Q: The target is the phage tail terminator protein from Pseudomonas aeruginosa.

Its sequence is: MSSAPFDHNLIIERLKDQVAVLESVGGAADFAAIKAVRDFRTPTAYVILAEETPMPRSSGAPGAATRQMVQVRFGVVVATRNYRDNKGKNAMDDLRPVLGQVRDALIGWVPPGLAGARDCQLIQGQPVDYDTSVLIWTDLYQTQHAIGEPHEHTRQETGRPVVPVPKEEKVTLTAHHTHAGTKYPAGAEIYVNTLDKAFLVQHQKITVETQDAAPAAKE

The starting minibinder is: MDKVKVEETEDGRIRFTIEIKGKVFSFEIPEDFDGDDPEGFQRVMRIIRRKAHRVFPDASDDEISTLNFFAFIAFAIAFIFYMREEERQ

The predicted pose of the binder on its target:
């Protein structure tokens, strides 16, 4: 699986396959190449990747291979000919069926070949309404996929655990505390890792004063 | 259309006015804007995003993302249509 940005060609090919009424389906480059109103093909759609946003990790189990989930937003800009009806009615009559077919092709559909992909959902649609010969409607869709190669957490090299040198530091308790099943009174010195230290600071059981931990002298 | 308006200022500059969720904001395109330059469009997108933050200071990141996208598309289409109007003269 590629970690590249979402491939908007997945949407383009879906629309070409499912929405025969579209004269053409283009991407961002085709949209950017439009220099005048007469350059719009109609009925046509342009698929434009809007953004990708990292999602918080949902897994609770560390150490498993964890991909980065990303939310993907893309727009579909649909253009139809406005045949200069003073009321614009003919353009909307042509536009609505095209939009409906585009929405039918995408809503609920899962883009293929992507890890963790979700069905496309419509976020918002609205017209771009000018007194012009082309009527434009833009729909914004959302999907998601996973990126990143799966990795095992670093239990590796040989699959055998390596006993690390403990990264602990000495702290002095300001209140009684039970650590690793042993009760310690205020004033006691114990060795703690970074997580335990943060817990003790949060619960006001130490001052923020530390001494470098020596490698473990067994007690 | 009530969502995007293009007009010429007294200085001869081109102003875009965009209505989003009942609020209106506007910006003028840079005088050096080049529609053939992808950096030109990116510059406008940043201007629009900044304006959207000012008009909707309490909007979430998702809401701003949505507003920015629709405002950018509206700008791009209005820019294309504005150029067509000039060509008809």
């Amino acid at each position: 699986m590629s970690s590249a940005p979402f491939d908007h060609n997945l949407i383009i090919e879906r629309l070409k396959d499912q929405v025969a009424v579209l004269e053409s389906v283009g991407g961002a480059a085709d949209f950017a190449a439009i220099k005048a109103v007469r350059d719009f093909r109609t009925p046509t759609a342009y698929v434009i990747l809007a953004e990708e946003t990292p999602m918080p990790r949902s897994s609770g189990a560390p150490g498993a291979a964890t991909r980065q989930m990303v939310q993907v937003r893309f727009g579909v800009v649909v253009a139809t000919r406005n045949y200069r009806d003073n009321k614009g009615k003919n353009a909307m009559d042509d536009l609505r069926p095209v939009l409906g077919q585009v929405r039918d092709a995408l809503i609920g559909w899962v883009p293929p070949g992507l890890a963790g992909a979700r069905d496309c959902q419509l976020i918002q649609g609205q017209p771009v309404d000018y007194d012009t010969s082309v009527l434009i409607w833009t729909d914004l869709y959302q999907t998601q996929h996973a990126i990143g190669e799966p990795h095992e957490h670093t239990r590796q090299e040989t699959g055998r655990p390596v006993v690390p040198v403990p990264k602990e530091e000495k702290v002095t308790l300001t209140a009684h505390h039970t650590h690793a099943g042993t009760k310690y009174p205020a004033g006691a010195e114990i060795y703690v890792n970074t997580l335990d230290k943060a817990f003790l600071v949060q619960h006001q059981k130490i001052t923020v004063e530390t001494q470098d931990a020596a490698p473990a002298a067994k007690e | 259309m009530d969502k995007v308006k293009v007009e010429e200022t007294e200085d001869g500059r081109i102003r875009f006015t965009i209505e989003i969720k009942g609020k209106v904001f506007s910006f003028e395109i840079p005088e050096d804007f080049d529609g053939d330059d992808p950096e030109g469009f990116q510059r406008v997108m940043r201007i629009i995003r900044r304006k959207a933050h000012r008009v909707f200071p309490d909007a979430s990141d998702d809401e701003i993302s949505t507003l920015n996208f629709f405002a950018f598309i509206a700008f791009a289409i209005a820019f294309i249509f504005y150029m067509r109007e000039e060509e008809r003269q």

A: Every structure and outcome here comes from a model's prediction, not from an experiment.

Q: Do the binder swaps D62N, F69L and I77V together leave binding intact?

A: No, predicted binding is severely impaired, so the start remains the working design. All three sit in the binder's second helix. F69 lies against target I48, A50, G75, T138 and L140, while leucine reaches only A50 and L140. I77 meets target F31, F40, V128 and I136, while valine keeps only I136. N62 retains the backbone hydrogen bond to target R73. Lost hydrophobic contact is the likely cause, though no single swap can be blamed.

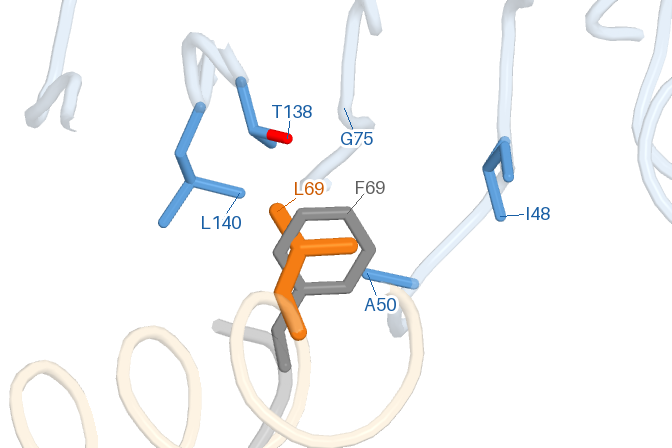
F69L, with the old side chain in gray, the new one in orange, and target I48, A50, G75, T138 and L140 in blue. The close-ups each come from a single predicted structure, whose polar contacts are dashed; the text goes by what most predictions agree on, which may be fewer bonds.

Q: How does the I73F mutant fare against the working design?

A: It is predicted to fare worse and is dropped. On the second helix, either side chain touches target F31 and V77, but the ring trades target T138 for I48. This spot may suit a compact branched side chain better than a bulky aromatic one.

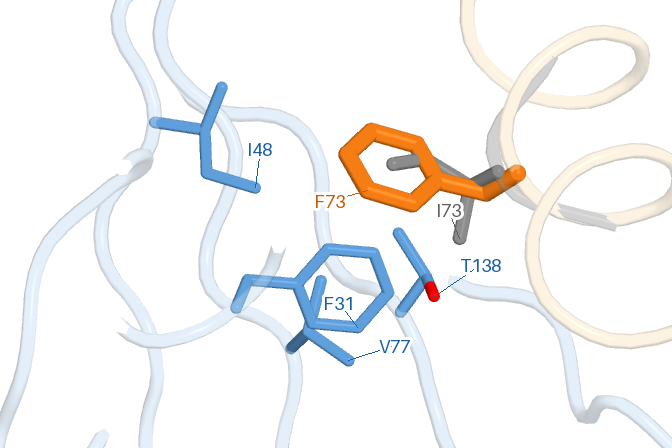
I73F beside target F31, I48, V77 and T138.

Q: Does E85Y gain or lose affinity?

A: Neither; computed affinity is about the same, and E85 stays. This second-helix position makes no lasting target contact with either side chain, which probably explains its indifference.

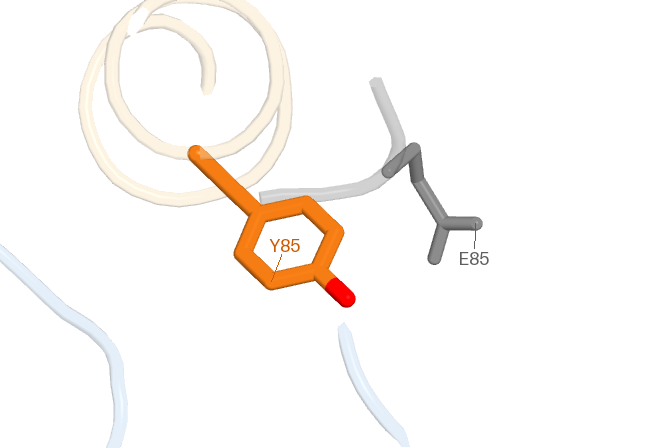
E85Y, with the old binder laid onto the new pose and no target residue near enough to draw.

Q: Does I77D leave binding intact?

A: No, it impairs modelled binding, so I77 stays. Aspartate still touches target V128 and I136 and hydrogen-bonds to the backbone of Y130, but loses F31 and F40. Binder I80 and F81 also shed contacts. Placing a charge among nonpolar residues probably costs more than is recovered, even with a new salt bridge from binder R49 to target E51.

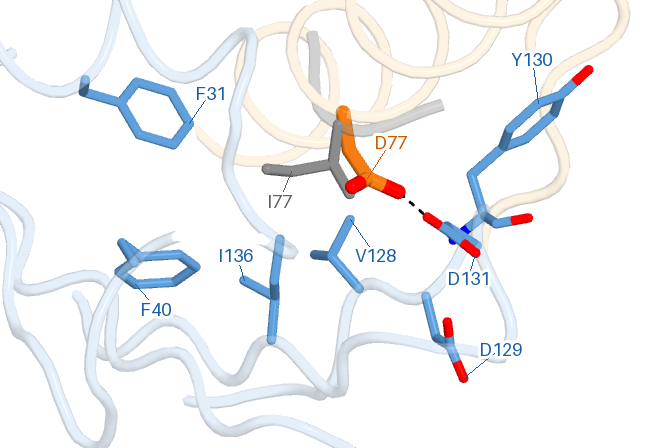
I77D among target F31, F40, V128, Y130 and I136.

Q: How does F41W fare?

A: It fares better in the prediction and becomes the working design. Neither ring, on the first helix, holds a steady target contact in this comparison, so direct contacts don't explain the gain. Elsewhere, binder R84 picks up a hydrogen bond to the backbone of target A32.

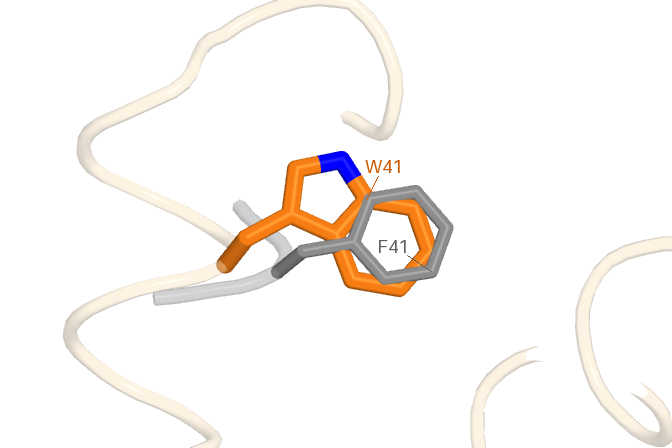
F41W, with no target residue close enough to be shown.

Q: Tell me whether F81L gains or loses affinity.

A: Neither; predicted affinity holds level, and the swap is left out. F81, on the second helix, rests against target V37, F40, Y130 and I136. Leucine keeps V37 and Y130 and adds T132, suggesting that the ring itself is dispensable.

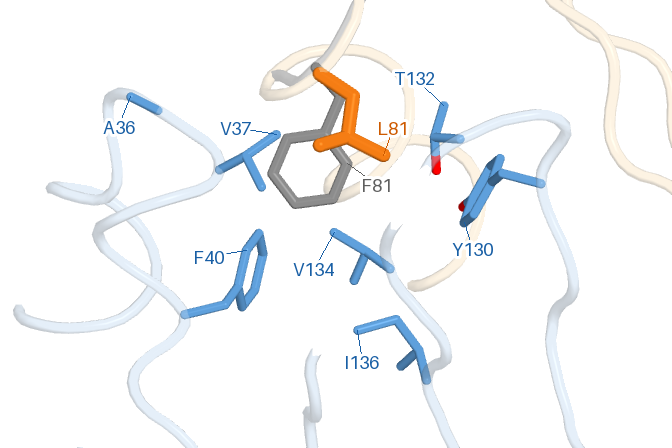
F81L near target V37, F40, Y130, T132 and I136.

Q: Is binding intact after F70M?

A: Yes, it is essentially untouched in the model, and F70 stays. From the second helix, phenylalanine covers target Q124, Q126, T138 and L140, whereas methionine meets only Q124 and T138. A flexible nonpolar side chain seems an adequate substitute.

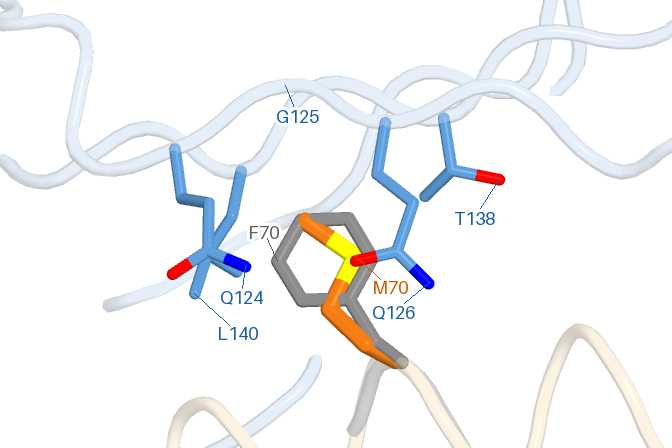
F70M against target Q124, Q126, T138 and L140.

Q: How does R84F compare with the working design?

A: It is expected to fare about equally and is not kept. R84, late in the second helix, hydrogen-bonds to the backbone of target A32 and I34 and leans on K35. Phenylalanine instead lies on target A36 and V37, so nonpolar contact may offset the lost bonds.

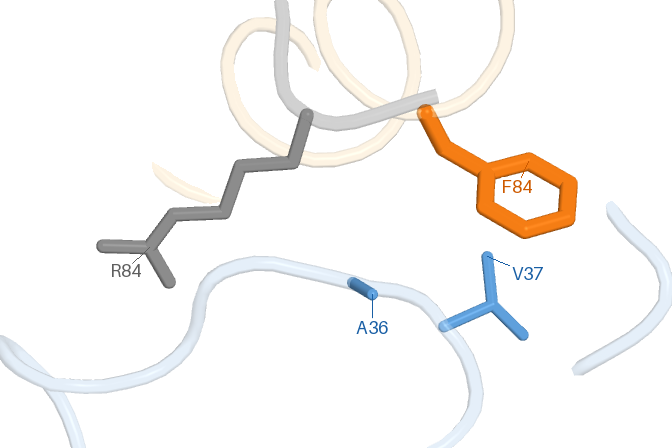
R84F by target A36 and V37, with the old binder overlaid on the new pose.

Q: Does F81R gain or lose affinity?

A: It gains predicted affinity and is carried forward. Arginine exchanges the ring's contacts with target V37, F40, Y130 and I136 for salt bridges to D129 and D131. Binder R88 also gains a bridge to target D39. Since leucine made no difference at binder position 81, matching the target's acidic pair plausibly accounts for the improvement.

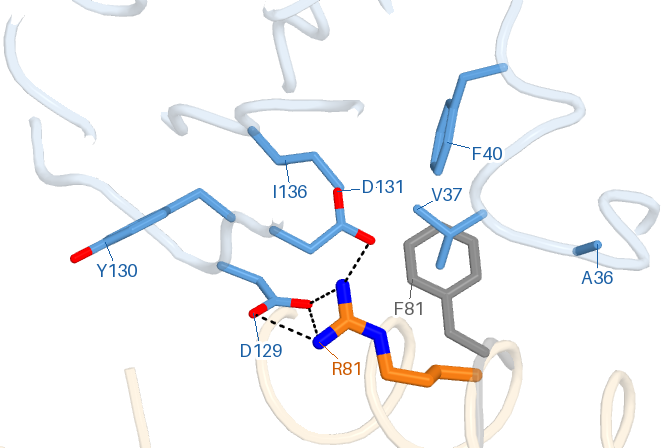
F81R with target V37, F40, D129, Y130, D131 and I136.

Q: Does T66I leave binding intact?

A: Yes, computed binding hardly moves, and T66 remains. This second-helix threonine hydrogen-bonds to target R73 and touches Q124 and L140. Isoleucine has no hydroxyl for that bond, and binder D62 loses its backbone bond to R73 too. Nestling against target R73, I123 and L140 may compensate.

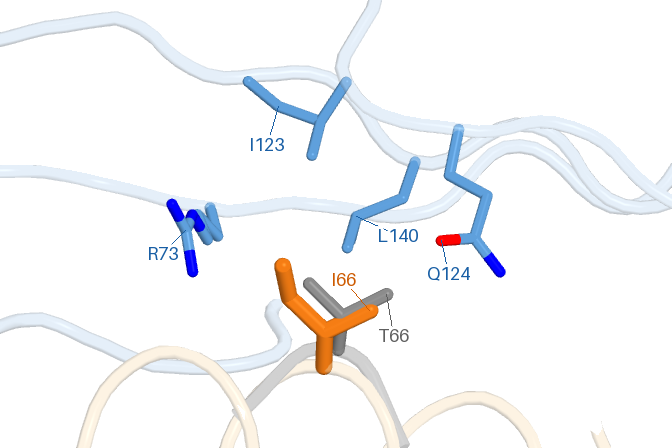
T66I beside target R73, I123, Q124 and L140.

Q: How does the F70Y mutant fare?

A: It fares worse in the model and is set aside. Tyrosine keeps the ring's contacts, adds target V128, and hydrogen-bonds to the backbone of Q124 and T138, while binder T66 loses touch with target Q124. The contacts alone don't explain the decline. Perhaps stripping water from the hydroxyl costs more than its bonds return.

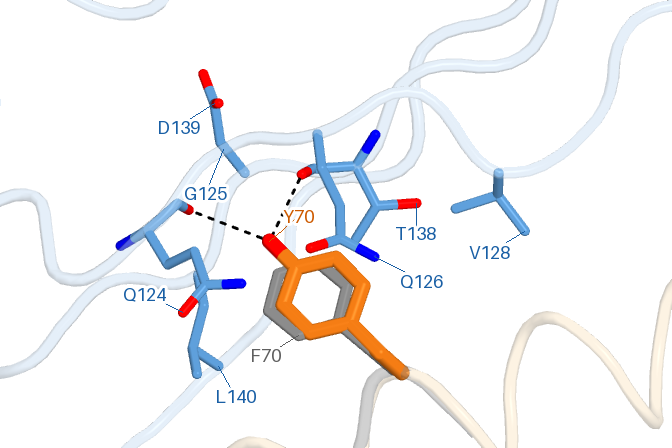
F70Y among target Q124, Q126, V128, T138 and L140.

Q: Tell me whether R88L gains or loses affinity.

A: Neither, by prediction, so R88 stays. At the end of the second helix, arginine touches target K35 and forms a salt bridge with D39, but sits near the like-charged R38. Leucine only grazes target K35 and A36. Losing an attraction and a repulsion together may even out.

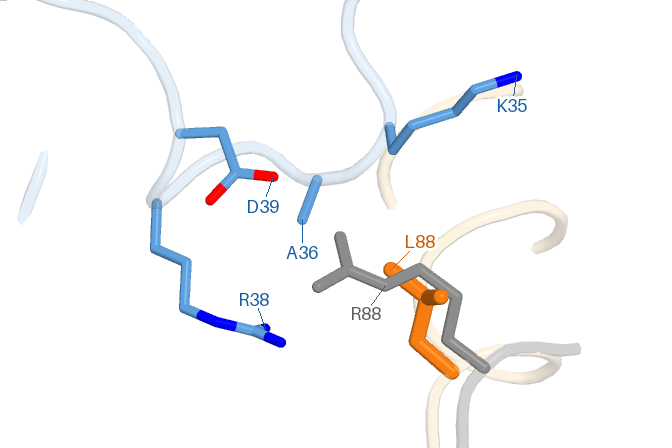
R88L near target K35, A36, R38 and D39.

Q: Does R88K leave binding intact?

A: Yes, predicted binding is essentially unchanged, and the working design stands. Lysine remains near target R38 without the K35 contact or the D39 bridge. Taken with the leucine result, this suggests the position contributes little.

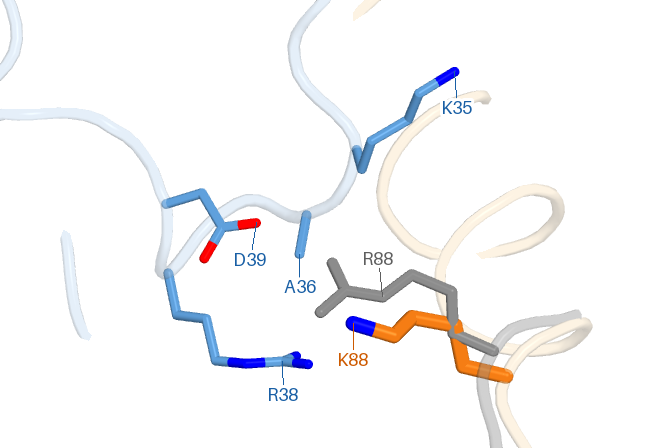
R88K alongside target K35, A36, R38 and D39.

Q: How does D2P fare against the working design?

A: It is predicted to fare better and is adopted. In the binder's opening loop, aspartate has no stable target contact, and proline merely brushes target Q126, P127 and V128. That is too little to explain the gain, although stiffening the loop or removing a charge might help.

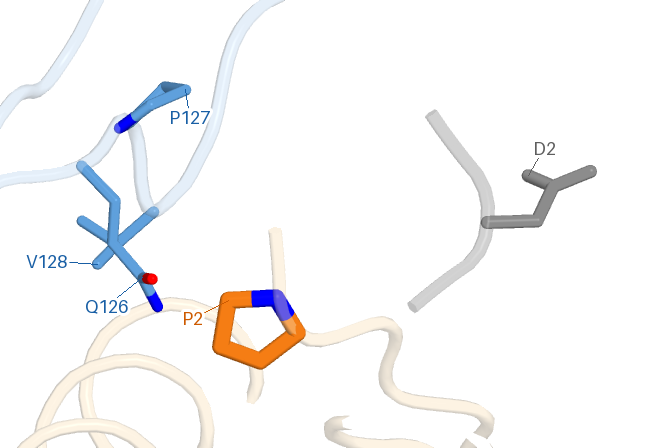
D2P by target Q126, P127 and V128, with the old binder superimposed on the new pose.

Q: Does the mutant combining G35L, D36S and R84D gain or lose affinity?

A: It gains computed affinity, and all three swaps join the working design. In a binder loop, L35 settles on target A32, which glycine only skimmed, while S36 gives up aspartate's salt bridge to target K35. Binder R84 bonded to the backbone of target A32 and I34 but lay near the positive K35; D84 instead touches target A36 and pairs with R38. Binder P38 also gains contact with target H203 and K205, and binder E39 with target T178. Better charge matching and a broader interface may both help, but no swap can be credited alone.

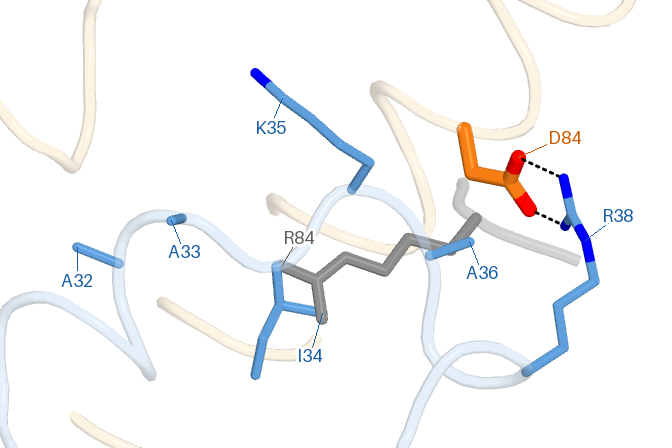
R84D with target A32, I34, K35, A36 and R38.

Q: Is binding intact with D62A?

A: Yes, modelled binding is about the same, and D62 is retained. Alanine loses the salt bridge and side-chain contact with target R73 but keeps the backbone hydrogen bond, so the charge appears unnecessary.

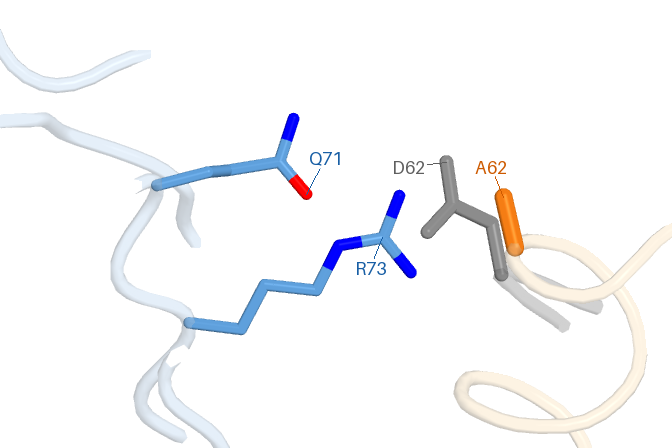
D62A next to target Q71 and R73.

Q: Briefly, how does D84E fare?

A: About equally in the prediction, so D84 stays. Both acids touch target A36 and form a salt bridge with R38. The longer glutamate adds a hydrogen bond to the backbone of target V37, with no evident benefit.

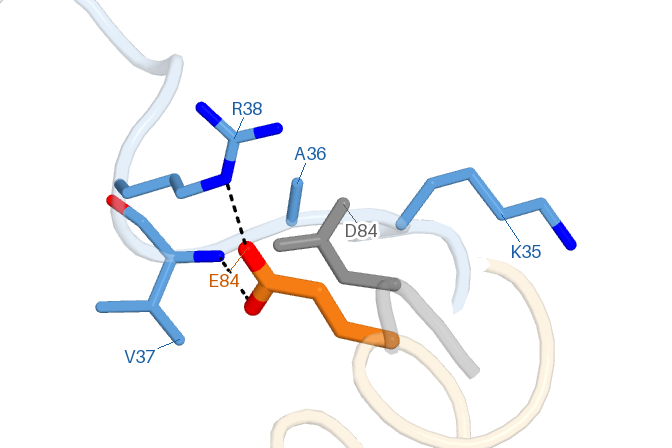
D84E beside target A36, V37 and R38.

Q: Does F70R gain or lose affinity?

A: It loses a great deal of predicted affinity and is discarded. Arginine touches and hydrogen-bonds to target Q126 but abandons Q124, T138 and L140. Binder P38 and E39 also lose their hold on target H203, K205 and T178. With methionine tolerated and tyrosine worse, this patch seems to want a fully nonpolar partner.

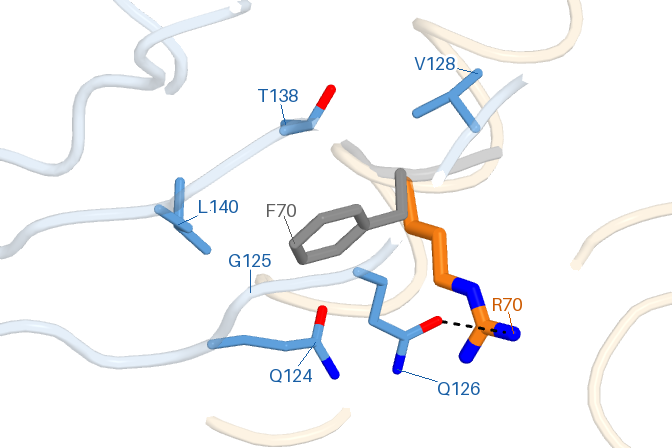
F70R against target Q124, Q126, T138 and L140.

Q: Which design comes out best overall?

A: The one carrying D2P, G35L, D36S, F41W, F81R and R84D. It is predicted to bind far better than the start, with a confidently modelled interface.

Its sequence is: MPKVKVEETEDGRIRFTIEIKGKVFSFEIPEDFDLSDPEGWQRVMRIIRRKAHRVFPDASDDEISTLNFFAFIAFAIAFIRYMDEEERQ

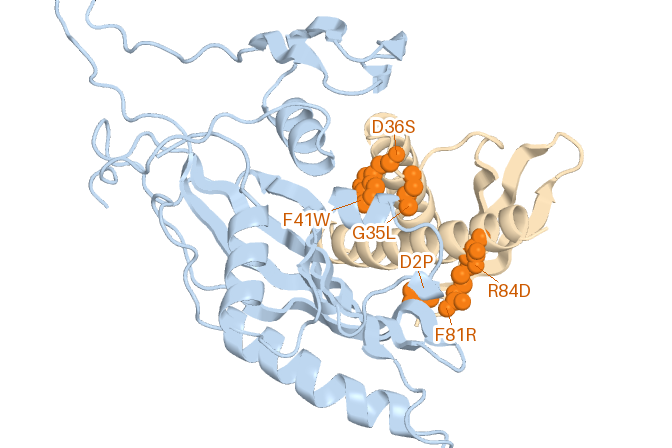
The whole final complex, with the target pale blue, the binder pale orange, and side chains that differ from the start as orange spheres.

Q: What does this target want from a binder?

A: The predictions favor a hydrophobic face on the second helix, with binder F69, F70, I73 and I77 covering the target's strands and nearby F31. Position 70 takes phenylalanine or methionine, and isoleucine is the preferred choice tested at 73 and 77.

Beside that core, they favor matched charges: arginine at binder 81 for target D129 and D131, and probably either acid at binder 84 for target R38. They also favor binder P2 and W41, and L35 with S36 when accompanied by D84. In the final model, W41 lies against target A28, F31, A32, I48, F199 and H203, so the first helix shares the interface. Binder positions 62, 66, 85 and 88 tolerate the swaps tried.

The predictions argue against shrinking 69 and 77 together, phenylalanine at 73, aspartate at 77, and tyrosine or arginine at 70. In this core, each polar swap makes a new hydrogen bond and still lowers predicted affinity.